User: Which surface of the target does this nanobody cover? The target is an acylphosphatase from an unclassified Candidatus Margulisiibacteriota bacterium.

Target: MSSVVVQKKIHVTGVVQGVGYRYFAYKNAHKFKIKGYARNMLDGSVLVVAQGEKAPVSNYISLLREGPVAASIDSVEIEDCPVEEYDRFSTY

Starting nanobody: QVQLQESGGGLVQAGGSLRVSCAASGRTSRIKTMAWFRQAPGKEREFLAAMNNKGRTKYGDSVRGRFTISRDYAKNSVDLQLDGLRPEDTAVYYCAADVYGVLTRSDEFYDYWGQGTQVTVSS

The predicted pose of the binder on its target:
């Protein structure tokens, strides 16, 4: 079985700041061995960068689509991006 | 749950135009994003365009400026206007739908798929 490391950029819009979204992203990143970060953006959105093996990243994103119960998600935009150097999952 | 049916495919000369349509039926109130993909023989499935229930769009790089997505929310349908067609646009065109609000070129996040409609562009 070959391991392919991928990196995705996930832009989440809606009522997604101040509702536990970054903690939700952080907690689930550990379950799937995801590296990267979750960041509150100035426009009220959340950016998640997720790096890991292909299947775990896809499963992780499936949870991000739902988000925590307090969030009201309008859209989830997902893009591939170049693999960078991450050794942990951080929140900003 | 949700069924998707494409129509409007056919044979067209290079430089021509064609409109493909996708009608949704079933539990259509759950649909948030509708999208179009295509697949030519021996090639990977290619993202063309998507539009969510807020009107936000995303286009594939190779078709930007030539293809236009539109939705009719009352009819639960999505159309793709194909302009400036070339022989390399020959493919089966697939409609896809999502109930979570994703807007992505990645086909793995679309929950429902149609059977496809053939578009053939002659030189």
């Amino acid at each position: 079985m070959s391991s392919v490391v991928v990196q995705k950029k996930i832009h989440v819009t809606g009522v997604v700041q101040g509702v536990g979204y970054r903690y939700f992203a952080y907690k689930n990143a550990h379950k799937f061995k995801i590296k990267g970060y979750a960041r509150n953006m100035l426009d009220g959105s959340v950016l998640v960068v997720a790096q890991g093996e292909k299947a775990p990243v896809s499963n992780y994103i499936s949870l991000l689509r739902e988000g925590p119960v307090a969030a009201s998600i309008d859209s989830v935009e997902i893009e591939d991006c170049p693999v960078e150097e991450y050794d942990r999952f951080s929140t900003y | 749950q949700v069924q998707l049916q494409e129509s409007g495919g056919g044979l067209v000369q290079a430089g021509g135009s064609l409109r493909v349509s996708c009608a949704a039926s079933g539990r259509t109130s759950r649909i948030k994003t509708m999208a179009w993909f295509r697949q030519a023989p021996g090639k990977e499935r290619e993202f063309l365009a998507a539009m969510n229930n807020k009107g936000r769009t995303k286009y594939g790089d190779s078709v930007r400026g030539r293809f236009t997505i539109s939705r009719d929310y009352a009819k639960n349908s999505v159309d793709l206007q194909l302009d400036g067609l070339r022989p390399e646009d020959t493919a089966v065109y697939y409609c896809a739908a999502d109930v979570y609000g994703v807007l992505t070129r990645s086909d793995e996040f679309y929950d429902y798929w149609g059977q496809g409609t053939q578009v053939t562009v002659s030189s």

Advisor: It covers a target strand, around Ile73 to Glu79, and the neighbouring helix face, from Ser58 to Glu66. The nanobody's CDR3 loop pairs backbones with the strand and rests against the helix, while CDR2 reaches the strand's side chains. Numbering is sequential along each chain. Every structure and binding effect here is predicted, not measured. Each variant is compared with the parent, the best design so far.

User: What is the expected outcome of mutating the nanobody's Lys54 to Arg?

Advisor: Probably diminished binding. Lys54 in CDR2 lies against target Asp74. Arginine keeps the charge, but its broader tip may fit less well. The variant has no reliable pose, so that is an inference.

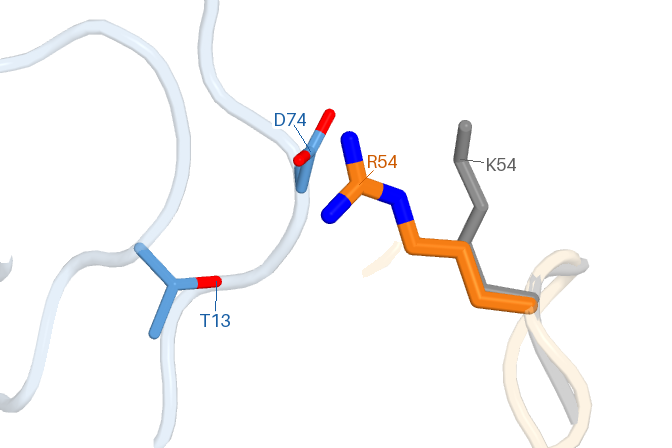
Lys54 to Arg is shown near target Thr13 and Asp74, with the old side chain gray, the new one orange and target residues blue. These views use one predicted model apiece and draw its polar contacts as dashes; a bond that most other predictions lack is treated as absent in the text.

User: Which way does binding move with Gly101 to Gln plus Phe109 to Tyr?

Advisor: Downward, in the prediction. In CDR3, Gly101 forms a backbone hydrogen bond with target Val76, and Phe109 nestles among target Ser58, Ile61, Arg65 and Ile78. Either larger side chain could crowd the interface, but no clear pose emerges to distinguish them.

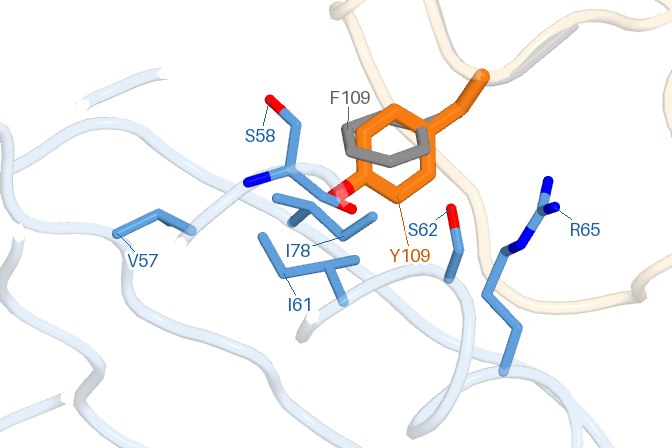
Phe109 to Tyr is shown among target Ser58, Ile61, Arg65 and Ile78.

User: Rank Thr104 to Ala against the parent.

Advisor: The parent is predicted to bind more strongly. Thr104 in CDR3 touches target Ile78. Alanine drops a hydroxyl and a methyl, perhaps loosening that contact, though its placement is uncertain.

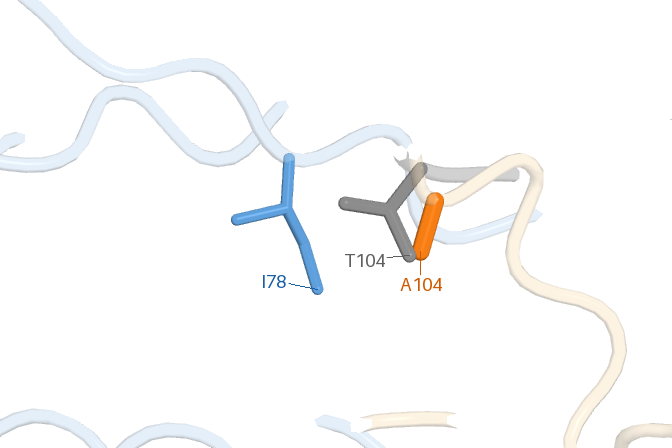
Thr104 to Ala is shown beside target Ile78.

User: Would Arg56 to Lys with Lys58 to Leu give a stronger or weaker binder?

Advisor: Stronger, as modelled, and this becomes the parent. In CDR2, position 56 trades a hydrogen bond to target Ser75 for packing and a salt bridge with Glu77. Position 58 gives up its bridge to target Glu79 and finds no lasting partner. Elsewhere, nanobody Asp111 gains a bridge to target Arg65, while Phe109 stops packing against that arginine. The new charge pairs may explain the gain, but neither mutation is isolated.

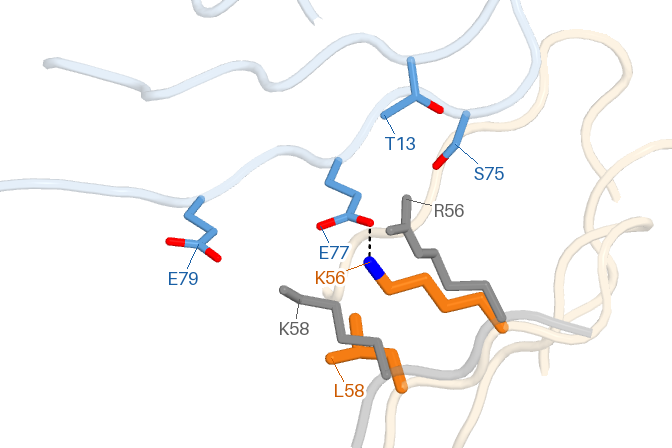
Arg56 to Lys and Lys58 to Leu are shown near target Ser75, Glu77 and Glu79.

User: Does Gly101 to Phe outperform the new parent?

Advisor: No, it is predicted to underperform, with no dependable pose. Gly101 sits backbone to backbone with target Val76, probably leaving little room for a ring.

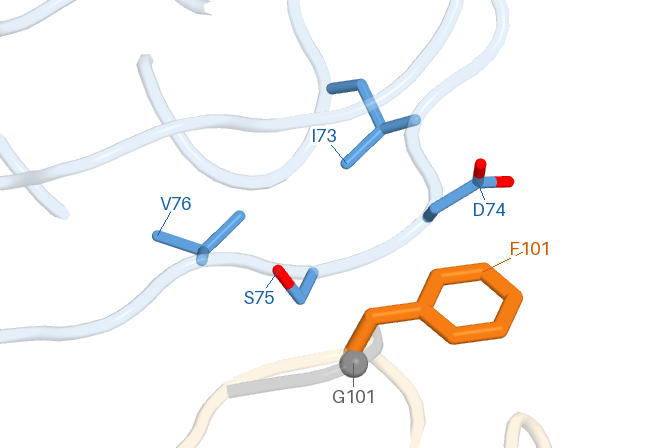
Gly101 to Phe is shown along target Ile73 through Val76.

User: True or false: Tyr100 to Arg changes binding very little.

Advisor: False; predicted binding deteriorates sharply. Tyr100 in CDR3 rests on target Arg65 and Glu66. The variant's contacts are unresolved, but replacing an aromatic face with a positive charge beside Arg65 is plausibly costly.

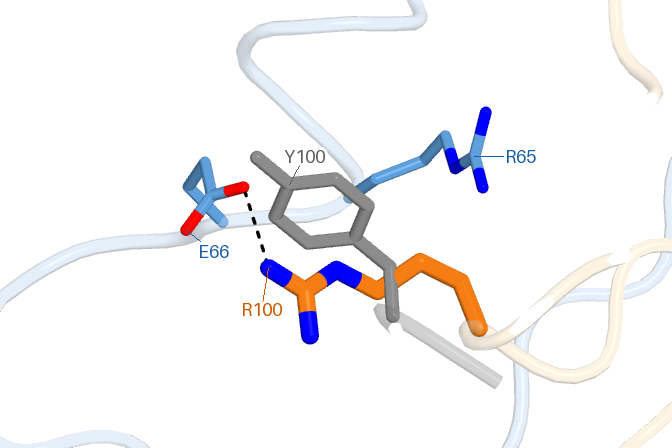
Tyr100 to Arg is shown beside target Arg65 and Glu66.

User: What should I expect from Phe109 to Leu?

Advisor: Probably greatly diminished binding. The parent's ring contacts target Ser58, Ile61 and Ile78. Leucine is also hydrophobic, yet yields no convincing pose, suggesting that this patch needs the ring's size and flat shape.

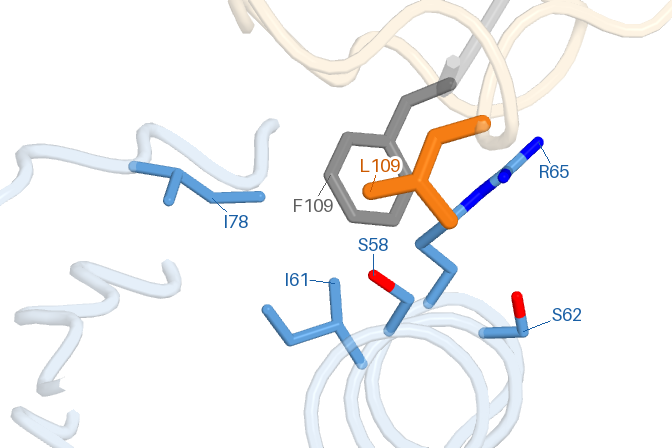
Phe109 to Leu is shown among target Ser58, Ile61 and Ile78.

User: Which direction does binding take with Gly101 to Gln alone?

Advisor: Steeply downward, by prediction. No trustworthy pose replaces the pairing with target Val76. Glutamine is therefore unfavorable in this parent even with nanobody Phe109 intact.

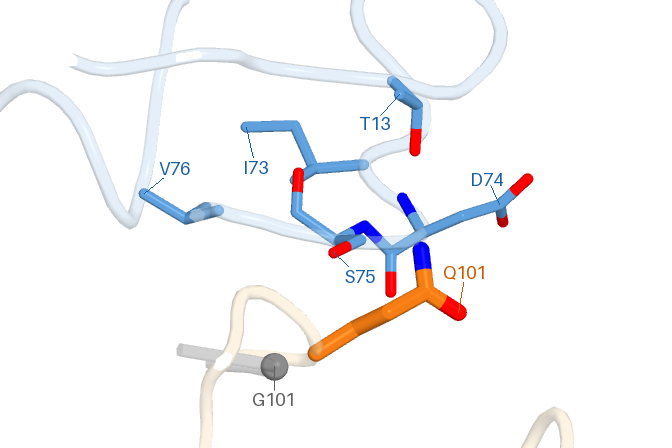
Gly101 to Gln is shown near target Thr13 and Ile73 through Val76.

User: Which binds more strongly, Asn52 to Thr or the parent?

Advisor: The variant appears stronger in the model and becomes the parent. Asn52 in CDR2 only grazes target Ser75, and threonine brushes both Asp74 and Ser75. Such faint contacts do not explain the gain.

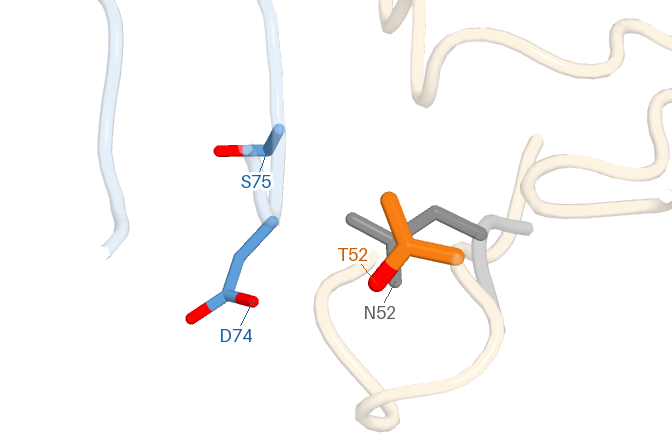
Asn52 to Thr is shown near target Asp74 and Ser75.

User: Would you call Gly101 to His with Glu108 to Trp stronger or weaker?

Advisor: Much weaker, as computed, and without a settled pose. Histidine may crowd the pairing with target Val76, while tryptophan removes the CDR3 carboxylate that hydrogen-bonds to target Ser58. Their effects cannot be separated.

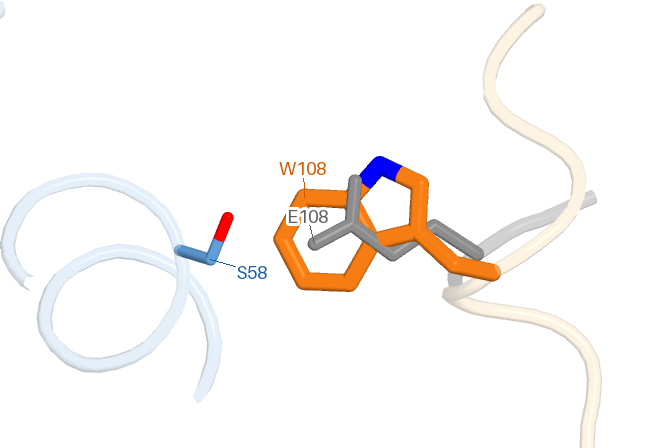
Glu108 to Trp is shown beside target Ser58.

User: Does Phe109 to Asn beat the parent?

Advisor: No, its predicted binding falls far short. The new arrangement is unclear, but a small polar amide seems a poor cover for target Ile61 and Ile78. As with leucine, the ring is gone.

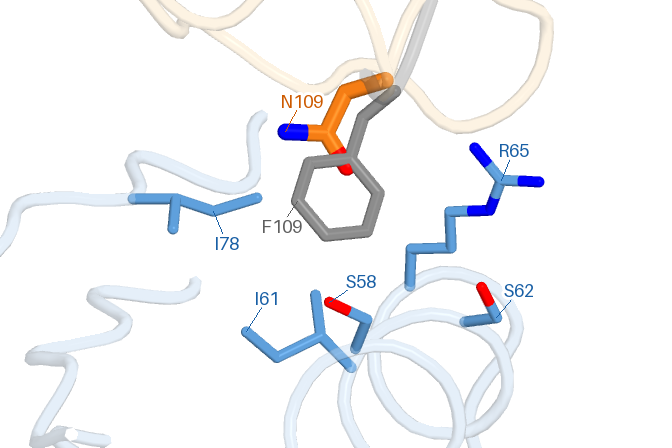
Phe109 to Asn is shown among target Ser58, Ile61 and Ile78.

User: True or false: Gly101 to Phe with Thr104 to Pro makes little difference.

Advisor: False; computed binding deteriorates greatly, leaving no reliable pose. In this parent, Thr104 hydrogen-bonds to the backbone of target Ile78. Proline removes the hydroxyl and constrains the loop, but its share is unknown, since Phe101 is already unfavorable alone.

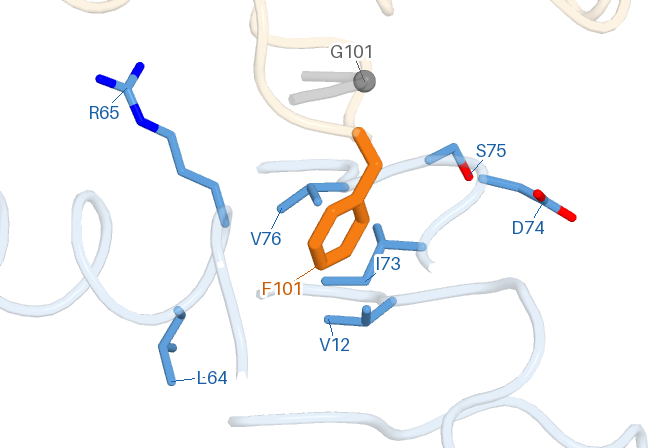
Gly101 to Phe is shown near target Leu64, Arg65 and Ile73 through Val76.

User: What is the likely outcome of Gly101 to Asn?

Advisor: Much diminished binding is predicted. Asparagine keeps the bond with target Val76 and adds packing and a hydrogen bond to Asp74, while nanobody Tyr100 gains a bond to target Glu66. However, the nanobody loses Lys32's bond to target Ile73, Lys56's packing against Glu77 and Asp111's bridge to Arg65. Accommodating a side chain here may shift the wider interface.

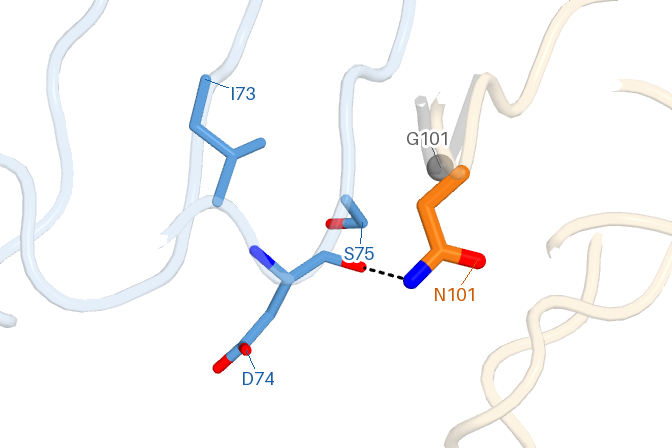
Gly101 to Asn is shown beside target Ile73, Asp74 and Ser75.

User: Where does binding go with Asp111 to Gln?

Advisor: Far downward, in the model. Neutral glutamine cannot keep this CDR3 residue's salt bridge with target Arg65. Its own contacts are uncertain, but the result suggests that the charge pair matters.

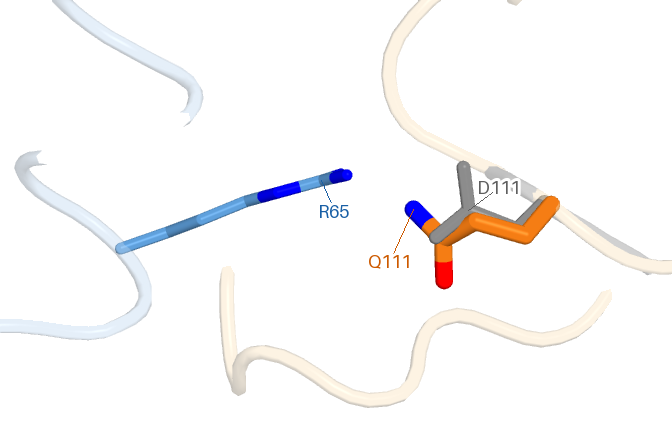
Asp111 to Gln is shown beside target Arg65.

User: Rank Val102 to Arg plus Thr104 to Leu against the parent.

Advisor: The parent is expected to bind far more strongly. Val102 in CDR3 leans on target Arg65, where another arginine could be repelled, and leucine lacks threonine's hydroxyl beside target Ile78. The pose is unresolved, and either mutation could be responsible.

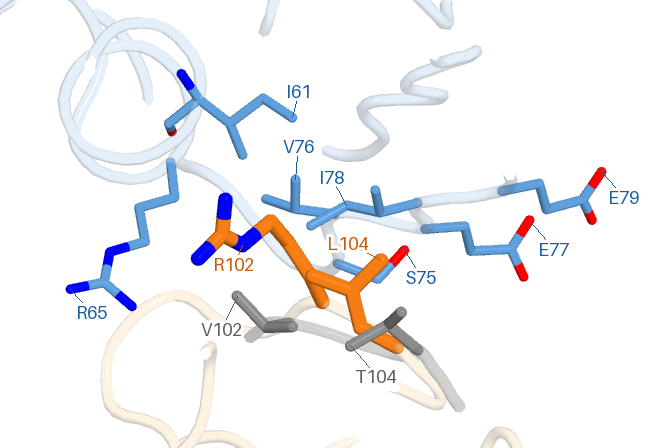
Val102 to Arg and Thr104 to Leu are shown near target Ile61, Arg65 and Ile78.

User: Is Leu58 to Lys with Thr104 to Ser stronger or weaker?

Advisor: Stronger, by prediction, and both mutations carry forward. Where leucine had no stable partner, the restored Lys58 bridges target Glu77 and Glu79. Ser104 packs against target Ile78 in place of threonine's hydrogen bond, and Lys56 loses its packing on Glu77 but keeps its bridge. Charge matching is a plausible cause, though serine may contribute.

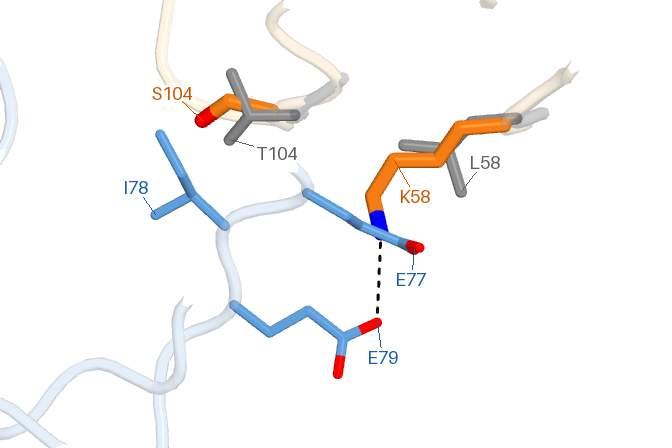
Leu58 to Lys and Thr104 to Ser are shown along target Glu77, Ile78 and Glu79.

User: Does Gly101 to Pro outperform that parent?

Advisor: No, it underperforms in the prediction. Proline retains the bond with target Val76 and touches Ile73, Asp74 and Ser75, and nanobody Asp98 gains a bridge to target Arg65. Yet the nanobody loses Lys32's bond to Ile73, Lys56's bridge to Glu77 and Phe109's contact with Ser58. Again, local gains seem to cost contacts farther away.

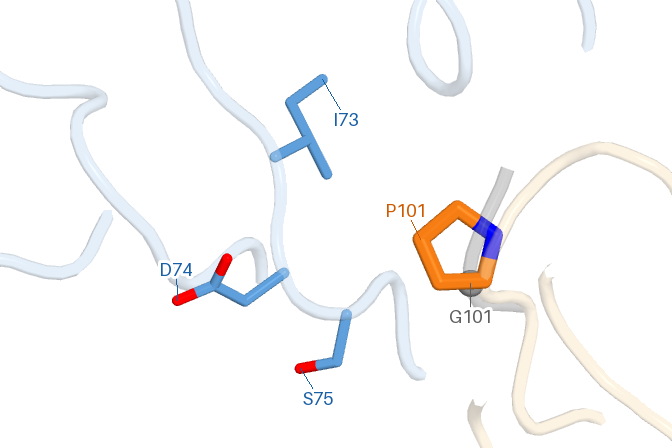
Gly101 to Pro is shown beside target Ile73, Asp74 and Ser75.

User: Which design is best overall?

Advisor: The one carrying Asn52 to Thr, Arg56 to Lys and Thr104 to Ser. It is predicted to bind far better than the start, with a confidently modelled interface.

Final nanobody: QVQLQESGGGLVQAGGSLRVSCAASGRTSRIKTMAWFRQAPGKEREFLAAMTNKGKTKYGDSVRGRFTISRDYAKNSVDLQLDGLRPEDTAVYYCAADVYGVLSRSDEFYDYWGQGTQVTVSS

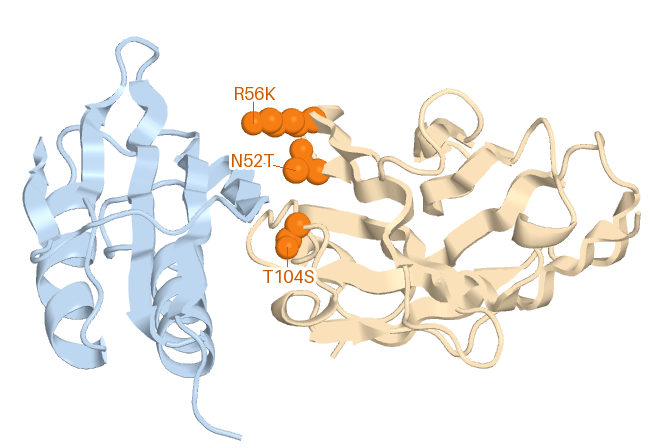
The final complex is shown with the target pale blue, the nanobody pale orange and side chains that differ from the start as orange spheres.

User: What does this target want from a binder?

Advisor: The predictions favor close backbone pairing of nanobody Gly101 and Leu103 with target Val76 and Ile78, with a small hydroxyl-bearing residue at 104. Against the helix, they favor Phe109's ring over target Ile61, with aromatic Tyr100 and acidic Asp111 around target Arg65. Nanobody Val102 and Glu108 add contacts there, though neither is varied alone. Along the strand, lysines at 54, 56 and 58 complement target Asp74, Glu77 and Glu79, and Lys32 in CDR1 bonds to the Ile73 backbone.

They disfavor replacing Gly101, even when that adds contacts, as well as removing either aromatic ring, neutralizing Asp111, trimming position 104 to alanine or exchanging Lys54 for arginine.